# Reading a minibinder interface on a clostridial nucleotidyltransferase domain

The surface covered by this 70-residue minibinder ran across strands, loops and flanking helices of a nucleotidyltransferase domain-containing protein from Clostridia. It offered aromatic side chains, exposed backbone and scattered acidic groups. All structures and binding changes described here were computed, and none was checked by experiment.

Target sequence: MLSYSAKEVAELKAYLKKKREKHEQELAKRKEAALAAAHRAAEVIHRYGLRQVWLFGSLAGEGTFSEHSDIDLAIDKLPPKIDFWRLYSDVLAAAQPFNVDSGNFGLCYA

Starting binder: SRKEHVLRQLRKLRRARELSPEDRAIASRYIRILEENPVSAAQLRPIHEFAMQAAFEVKMSMGHREITLN

Predicted starting complex, target first:
């Protein structure tokens, strides 16, 4: 049967606290990078002549942005001349290394 | 594939609590059509436009936070 001294318990607690704080700092840095990626994606969308880009989800304050979270964007209705699939491919390339979730990539219209 | 992309969108849309009963019925019909039939790009386009518009309306109706990116 293993038992731990008060010193060993204190050392474990300190280690776990430091590990948790480091993880939280890493998530905060990822969120900042993801916001920068969202702006790069918006620049691509703007180059297609689309002005309105909305950010939703955890980057917009809806909960925690985790290491597996996607960027949630919505854009205006595409004019007929703009191919959605080309735009989406360009958006994904600009947002690297983050994914833009296709299930939440909505449009509005005129 | 593009068809699979639109199917995933429609299935997610169908589960949204904020979706109107009318749009839910339309989404269910489109899911059935895509599951059971090959479709051309021309046939897929209006289905995809419906899915995107309805998803956007759901997002806006939920009152969730959004940030405009300029």
């Amino acid at each position: 049967m293993l038992s731990y001294s008060a010193k060993e318990v204190a050392e474990l607690k300190a280690y776990l606290k430091k590990k948790r704080e480091k993880h939280e700092q890493e998530l905060a840095k990822r969120k900042e990078a993801a916001l920068a990626a969202a702006h790069r994606a918006a620049e691509v969308i703007h180059r297609y002549g689309l002005r309105q880009v909305w950010l939703f989800g955890s980057l917009a304050g809806e909960g925690t942005f985790s290491e597996h979270s996607d960027i949630d964007l919505a854009i205006d209705k595409l004019p007929p001349k703009i191919d959605f699939w080309r735009l989406y491919s360009d958006v994904l390339a600009a947002a690297q290394p983050f994914n833009v979730d296709s299930g939440n990539f909505g449009l509005c219209y005129a | 594939s593009r068809k699979e992309h639109v199917l995933r969108q429609l299935r997610k849309l169908r589960r949204a609590r904020e979706l109107s009963p009318e749009d839910r019925a339309i989404a269910s019909r489109y899911i059935r059509i895509l599951e059971e039939n090959p479709v051309s790009a021309a046939q897929l386009r209006p289905i995809h436009e419906f899915a995107m518009q309805a998803a956007f309306e759901v997002k806006m109706s939920m009152g969730h936070r959004e940030i405009t990116l300029n």

Initially, the binder's first helix lay against target Trp85, its third helix covered target Phe84, Trp54 and Phe56, and its tail followed the strand containing target Val53 and Leu55. Each round made substitutions in the binder, starting from the running best, and was compared with that design.

## Round 1: His5→Lys/Met60→Lys/Gly63→Pro

His5→Lys/Met60→Lys/Gly63→Pro gave a large predicted gain and became the running best. In the first helix, Lys5 kept histidine's contact with target Trp85 but not Tyr88. In the third, Lys60 only grazed target Phe56, where methionine had packed. Pro63, stiffer than the unengaged glycine it replaced in the tail, formed a backbone hydrogen bond with target Gly57.

The binder shifted, its Gln9 and Arg45 gaining hydrogen bonds to target backbone while its Lys12 lost a salt bridge to target Asp101. No single substitution could be credited.

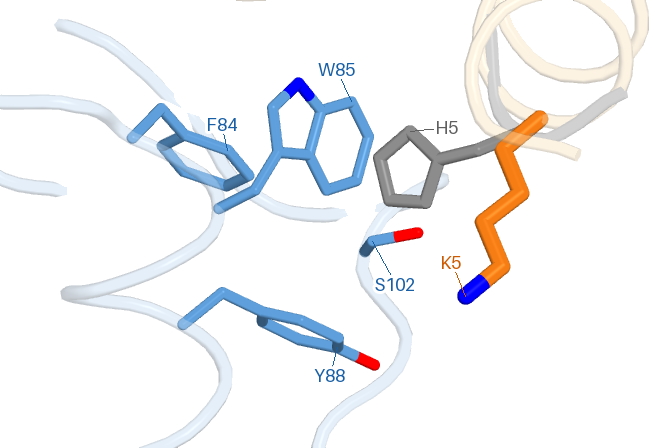
His5→Lys near target Phe84, Trp85 and Tyr88, with the old side chain gray, the new one orange and target residues blue. The close-ups each come from a single predicted structure, whose polar contacts are dashed; the text follows the consensus of the predictions, so the two can differ.

## Round 2: Arg2→Asn/Glu66→Ser/Leu69→Ile

Arg2→Asn/Glu66→Ser/Leu69→Ile made a poorer predicted binder. Asn2, in the first helix, still met target Trp85, and tail residue Ile69 retained target Ala42, Glu43 and His46. The short Ser66 merely brushed target Gln52 and Trp54, against which glutamate had packed, one possible cost among three changes.

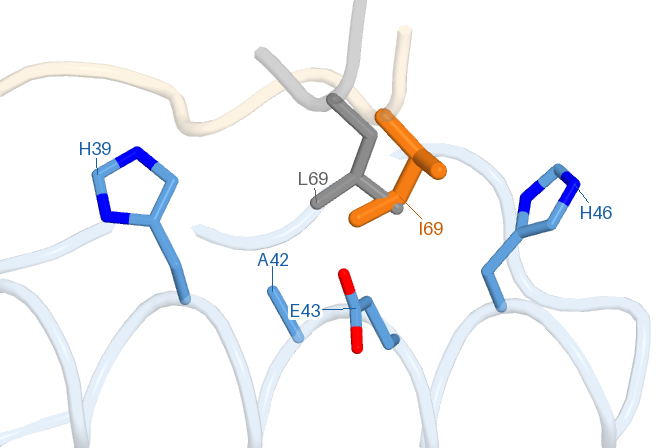
Leu69→Ile beside target His39, Ala42, Glu43 and His46.

## Round 3: Glu66→Met

With Glu66→Met, the design was much less likely to bind, by the model. Glutamate had rested on target Gln52 and Trp54, whereas the uncharged variant could not be placed reliably, leaving the cause unclear.

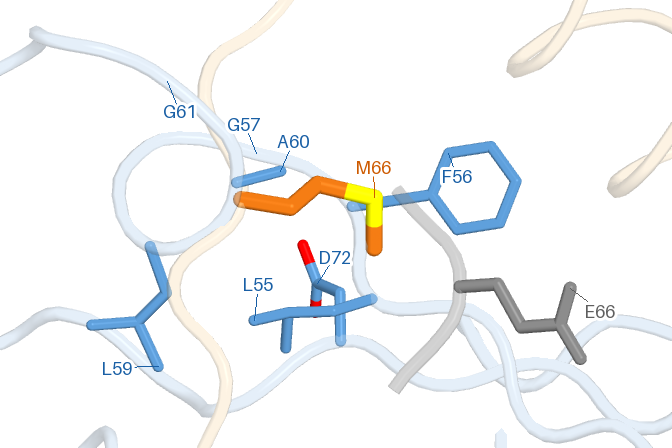
Glu66→Met, overlaid on the earlier pose, near target Leu55, Phe56 and Asp72.

## Round 4: Lys12→Arg/Met52→Ile/Lys60→Gln

A predicted loss followed Lys12→Arg/Met52→Ile/Lys60→Gln. In the first helix, Arg12 traded a hydrogen bond to target Asn104 for a salt bridge to Asp101. In the third, branched Ile52 kept target Phe84 but gave up methionine's contacts with Gly106 and Leu107, including a backbone hydrogen bond, and moved toward Ile75 and Leu78. Gln60 remained marginal, and binder Gln9 lost its hydrogen bonds to target backbone.

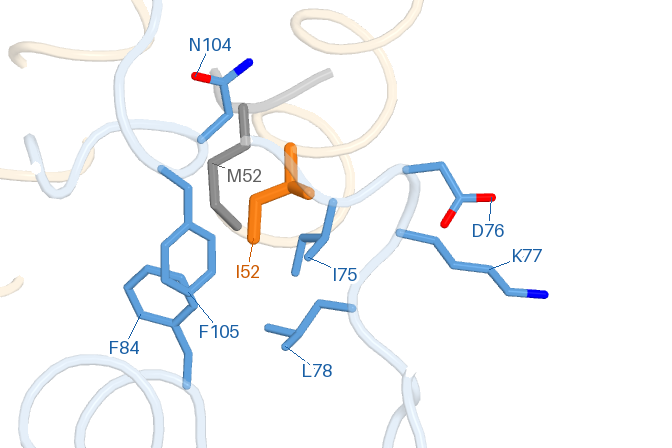
Met52→Ile among target Ile75, Leu78, Phe84 and Asn104.

## Round 5: Val6→Ile

Val6→Ile was a poorer predicted binder. Both first-helix side chains packed against target Trp85, so the extra carbon found no new partner. Binder Gln53 lost touch with target Tyr109, but the contacts offered little further explanation.

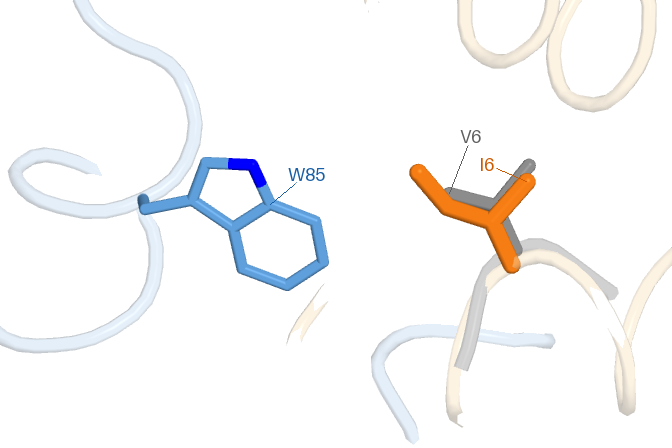
Val6→Ile beside target Trp85.

## Round 6: Arg2→Glu/Glu49→Leu/His64→Asp

Arg2→Glu/Glu49→Leu/His64→Asp brought a large predicted loss, with no dependable pose. Arg2 had touched target Trp85, third-helix Glu49 target Leu107, and tail residue His64 target Trp54 and Phe56. Carboxylates may have suited those aromatic surfaces badly, though the effects were inseparable.

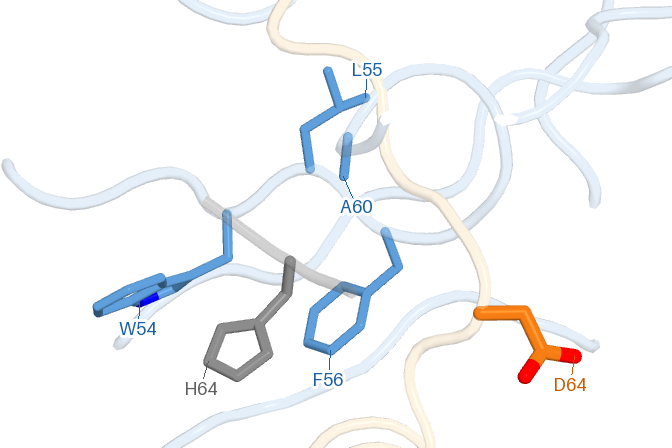
His64→Asp, overlaid on the earlier pose, near target Trp54 and Phe56.

## Round 7: Arg2→Asp

Arg2→Asp alone produced a far poorer predicted binder. Aspartate still contacted target Trp85, but binder Gln9 lost its hydrogen bond to target Phe105, and binder Phe56 left target Trp54. Arginine can stack its positive charge on an indole ring, whereas aspartate cannot and may have been repelled by nearby target Asp83.

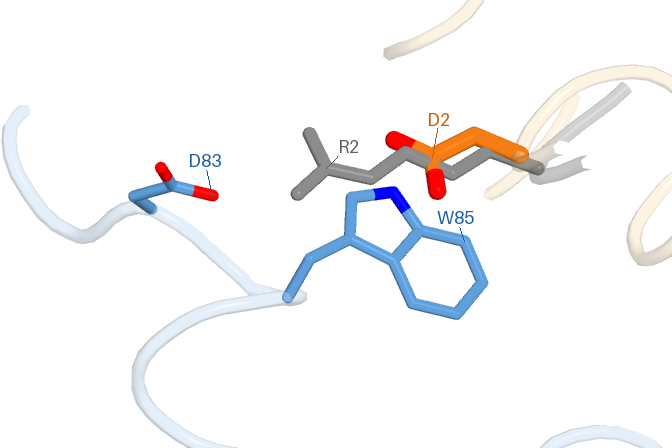
Arg2→Asp beside target Asp83 and Trp85.

## Round 8: Gln9→Ala/Glu49→Asp/Ile67→Lys

The model rated Gln9→Ala/Glu49→Asp/Ile67→Lys much less likely to bind and settled on no trustworthy pose. Alanine lacked the amide with which first-helix Gln9 had bonded to target Gly103 and Phe105. Asp49 shortened a side chain that had reached target Leu107. Lys67 put charge where the tail had packed on nonpolar target Ala38, Ala42 and Leu55. Any of these could have contributed.

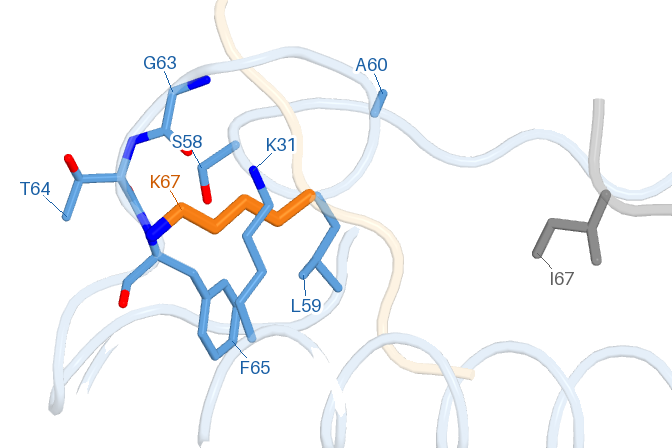
Ile67→Lys, overlaid on the earlier pose, near target Lys31, Leu59 and Phe65.

## Round 9: Lys60→Gln

Lys60→Gln by itself caused a large predicted loss. Both side chains scarcely reached target Phe56, so local packing did not explain it. Farther away, binder Gln9 lost its hydrogen bond to target Phe105, and binder Arg45 those to Pro80 and Ile82. The positive charge may have helped position the binder.

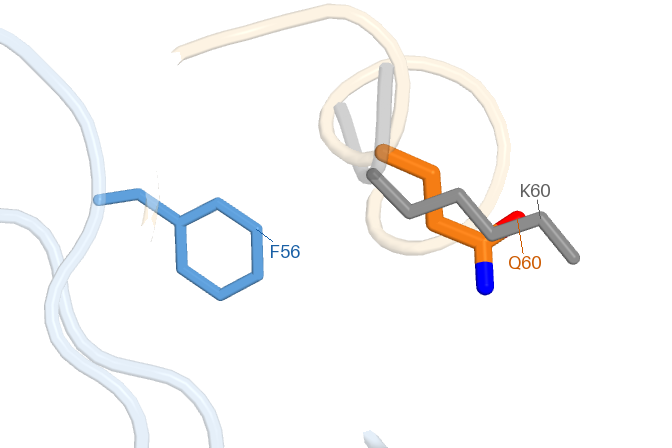
Lys60→Gln near target Phe56.

## Round 10: Gln9→Ala/Pro63→Phe/Leu69→Gln

Gln9→Ala/Pro63→Phe/Leu69→Gln was a much poorer predicted binder, without a credible pose. It removed the Gln9 amide again, freed the backbone that had bonded to target Gly57, and made a residue packed on target Ala42, Glu43 and His46 polar. The individual costs remained unknown.

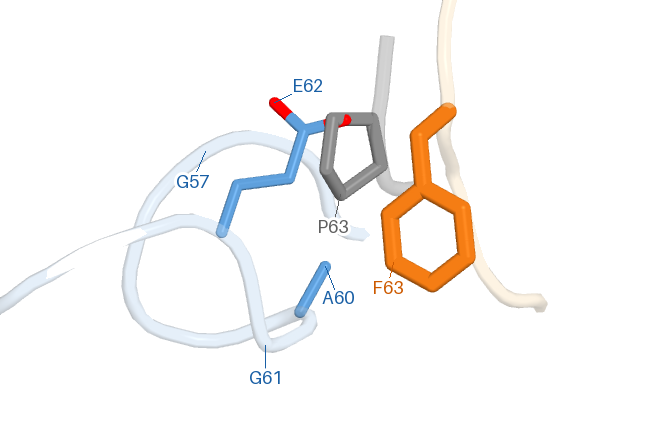
Pro63→Phe near target Gly57, Ala60, Gly61 and Glu62.

## Round 11: Arg2→Tyr/Met52→Tyr/Arg65→Phe

For Arg2→Tyr/Met52→Tyr/Arg65→Phe, the predicted loss was large. Tyr2 no longer held target Trp85. Tyr52 hydrogen-bonded to the backbone of target Ile75 and Asn104 but abandoned Phe84 and Leu107, while tail residue Phe65 preserved the backbone bond to target Leu55. The pose shifted and binder Lys5 and Gln9 lost contacts, suggesting that the new bonds came at the first helix's expense.

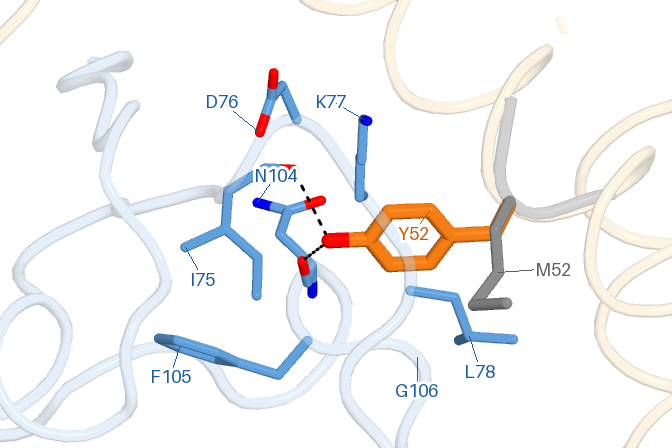
Met52→Tyr, with the old binder overlaid on the new pose, near target Ile75, Leu78 and Asn104.

## Round 12: His64→Phe

His64→Phe left the design far less likely to bind, by the model. Histidine had packed against target Trp54 and Phe56, but the variant's placement was uncertain. Perhaps this tail position needed a smaller, polar ring.

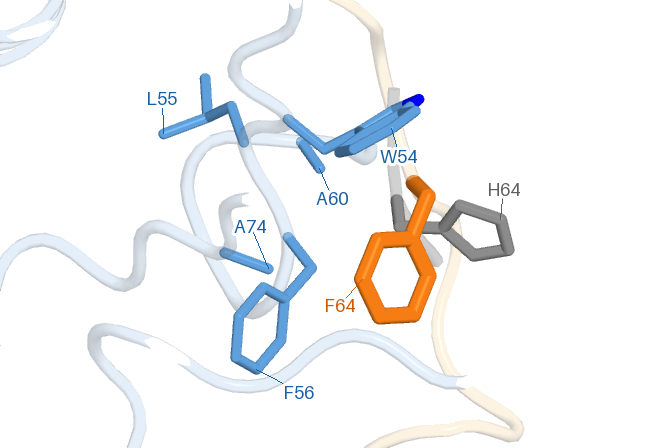
His64→Phe near target Trp54, Leu55 and Phe56.

## Round 13: Met62→Lys

Met62→Lys yielded a predicted gain and was carried forward. Methionine, in the loop after the third helix, had lacked a steady partner, whereas lysine formed a salt bridge with target Glu62. Binder Pro63 also settled against target Gly61 and Glu62. The charge pairing apparently outweighed lost packing by binder Phe56, Arg65 and Glu66.

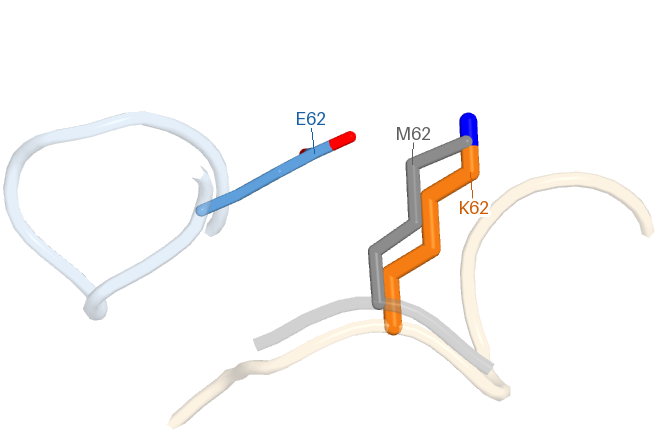
Binder Met62→Lys beside target Glu62.

## Round 14: Ala55→Met

Ala55→Met made a better predicted binder and became the running best. Third-helix alanine had barely reached target Asn104 and Phe105, while the longer methionine packed against Asn104, probably filling spare room. Binder Phe56 regained target Trp54, binder Arg65 packed on target Leu55, and binder Lys59 exchanged its hydrogen bond to Asn104 for packing.

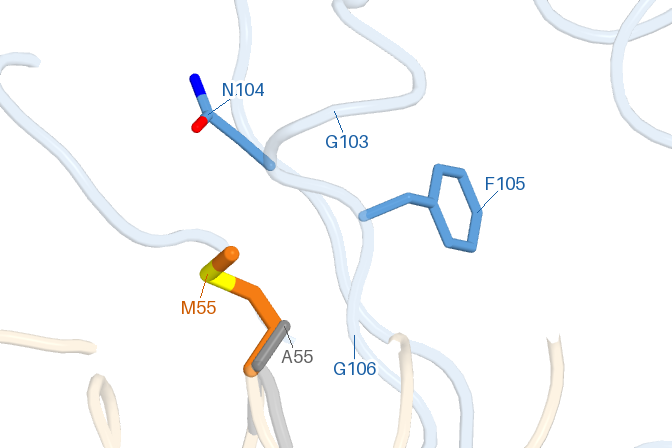
Ala55→Met beside target Gly103, Asn104 and Phe105.

## Round 15: Pro46→Lys

Pro46→Lys left predicted binding about the same and was not kept. Neither side chain at this third-helix position steadily touched the target, so the added charge had no evident partner.

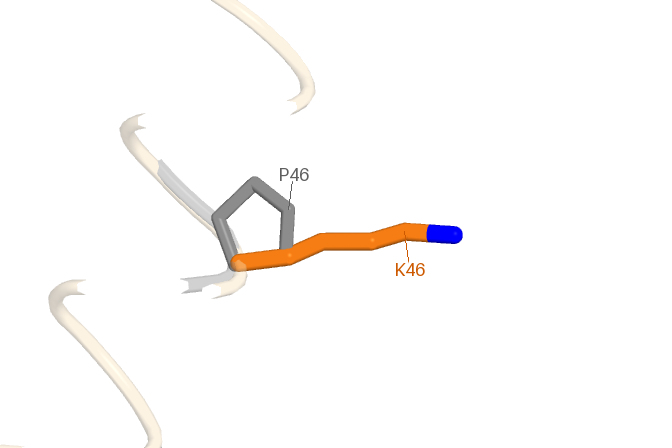
Pro46→Lys, with no target residue close enough to be drawn.

## Round 16: Glu66→Phe

A large predicted loss came with Glu66→Phe. Glutamate had by now only skimmed target Gln52, Val53 and Trp54. Phenylalanine packed on target Trp54 and Phe56, but the binder shifted, its Gln9 losing bonds to target Gly103 and Phe105 and its Arg45 one to Leu78. Since serine and methionine also appeared in poorer designs, glutamate's charge may have mattered more than close packing.

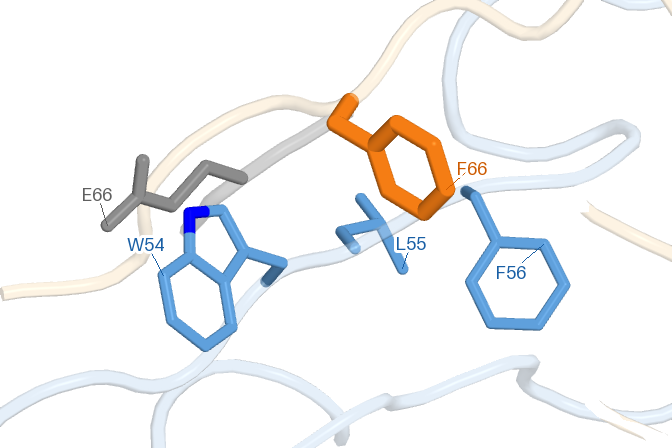
Glu66→Phe, with the old binder overlaid on the new pose, near target Trp54, Leu55 and Phe56.

## Round 17: Gln9→Lys

Gln9→Lys was much less likely to bind, by the model. Lysine replaced glutamine's hydrogen bonds to target Gly103 and Phe105 with one to the Ser102 backbone, and binder Arg45 lost its bonds to target Leu78, Pro79 and Ile82. An amide both donates and accepts hydrogen bonds, which probably suited this stretch better than an amine that only donates.

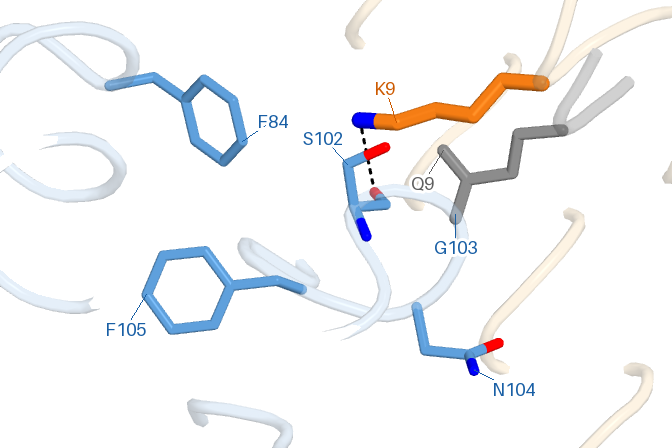
Gln9→Lys near target Ser102, Gly103 and Phe105.

## The resulting design and the target's preferences

The best design overall came from round 14 and carried His5→Lys/Ala55→Met/Met60→Lys/Met62→Lys/Gly63→Pro. It was a far better predicted binder than the start, with a confidently modelled interface.

Final binder: SRKEKVLRQLRKLRRARELSPEDRAIASRYIRILEENPVSAAQLRPIHEFAMQAMFEVKKSKPHREITLN

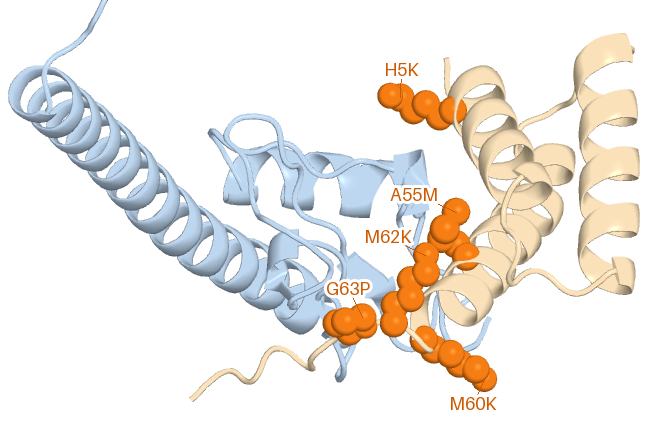
The final complex, with the target pale blue, the binder pale orange and side chains differing from the start as orange spheres.

In the first helix, the predictions favored Arg2 and a compact Val6 against target Trp85, with the Gln9 amide bonding to target backbone. In the third, they favored Met55 against target Asn104 and lysine at position 60. Binder Arg45 anchored a target loop, while binder Met52 and Phe56 packed around target Leu107, although none of these three was tested alone.

Along the tail, the predictions favored Lys62 opposite target Glu62, along with His64 and Glu66. Pro63 and the nonpolar Ile67 and Leu69 also carried contacts but were varied only in combinations. They argued against an acid at position 2, phenylalanine at 64, hydrophobic replacements at 66, and extra packing bought at the cost of the hydrogen bonds from Gln9 and Arg45.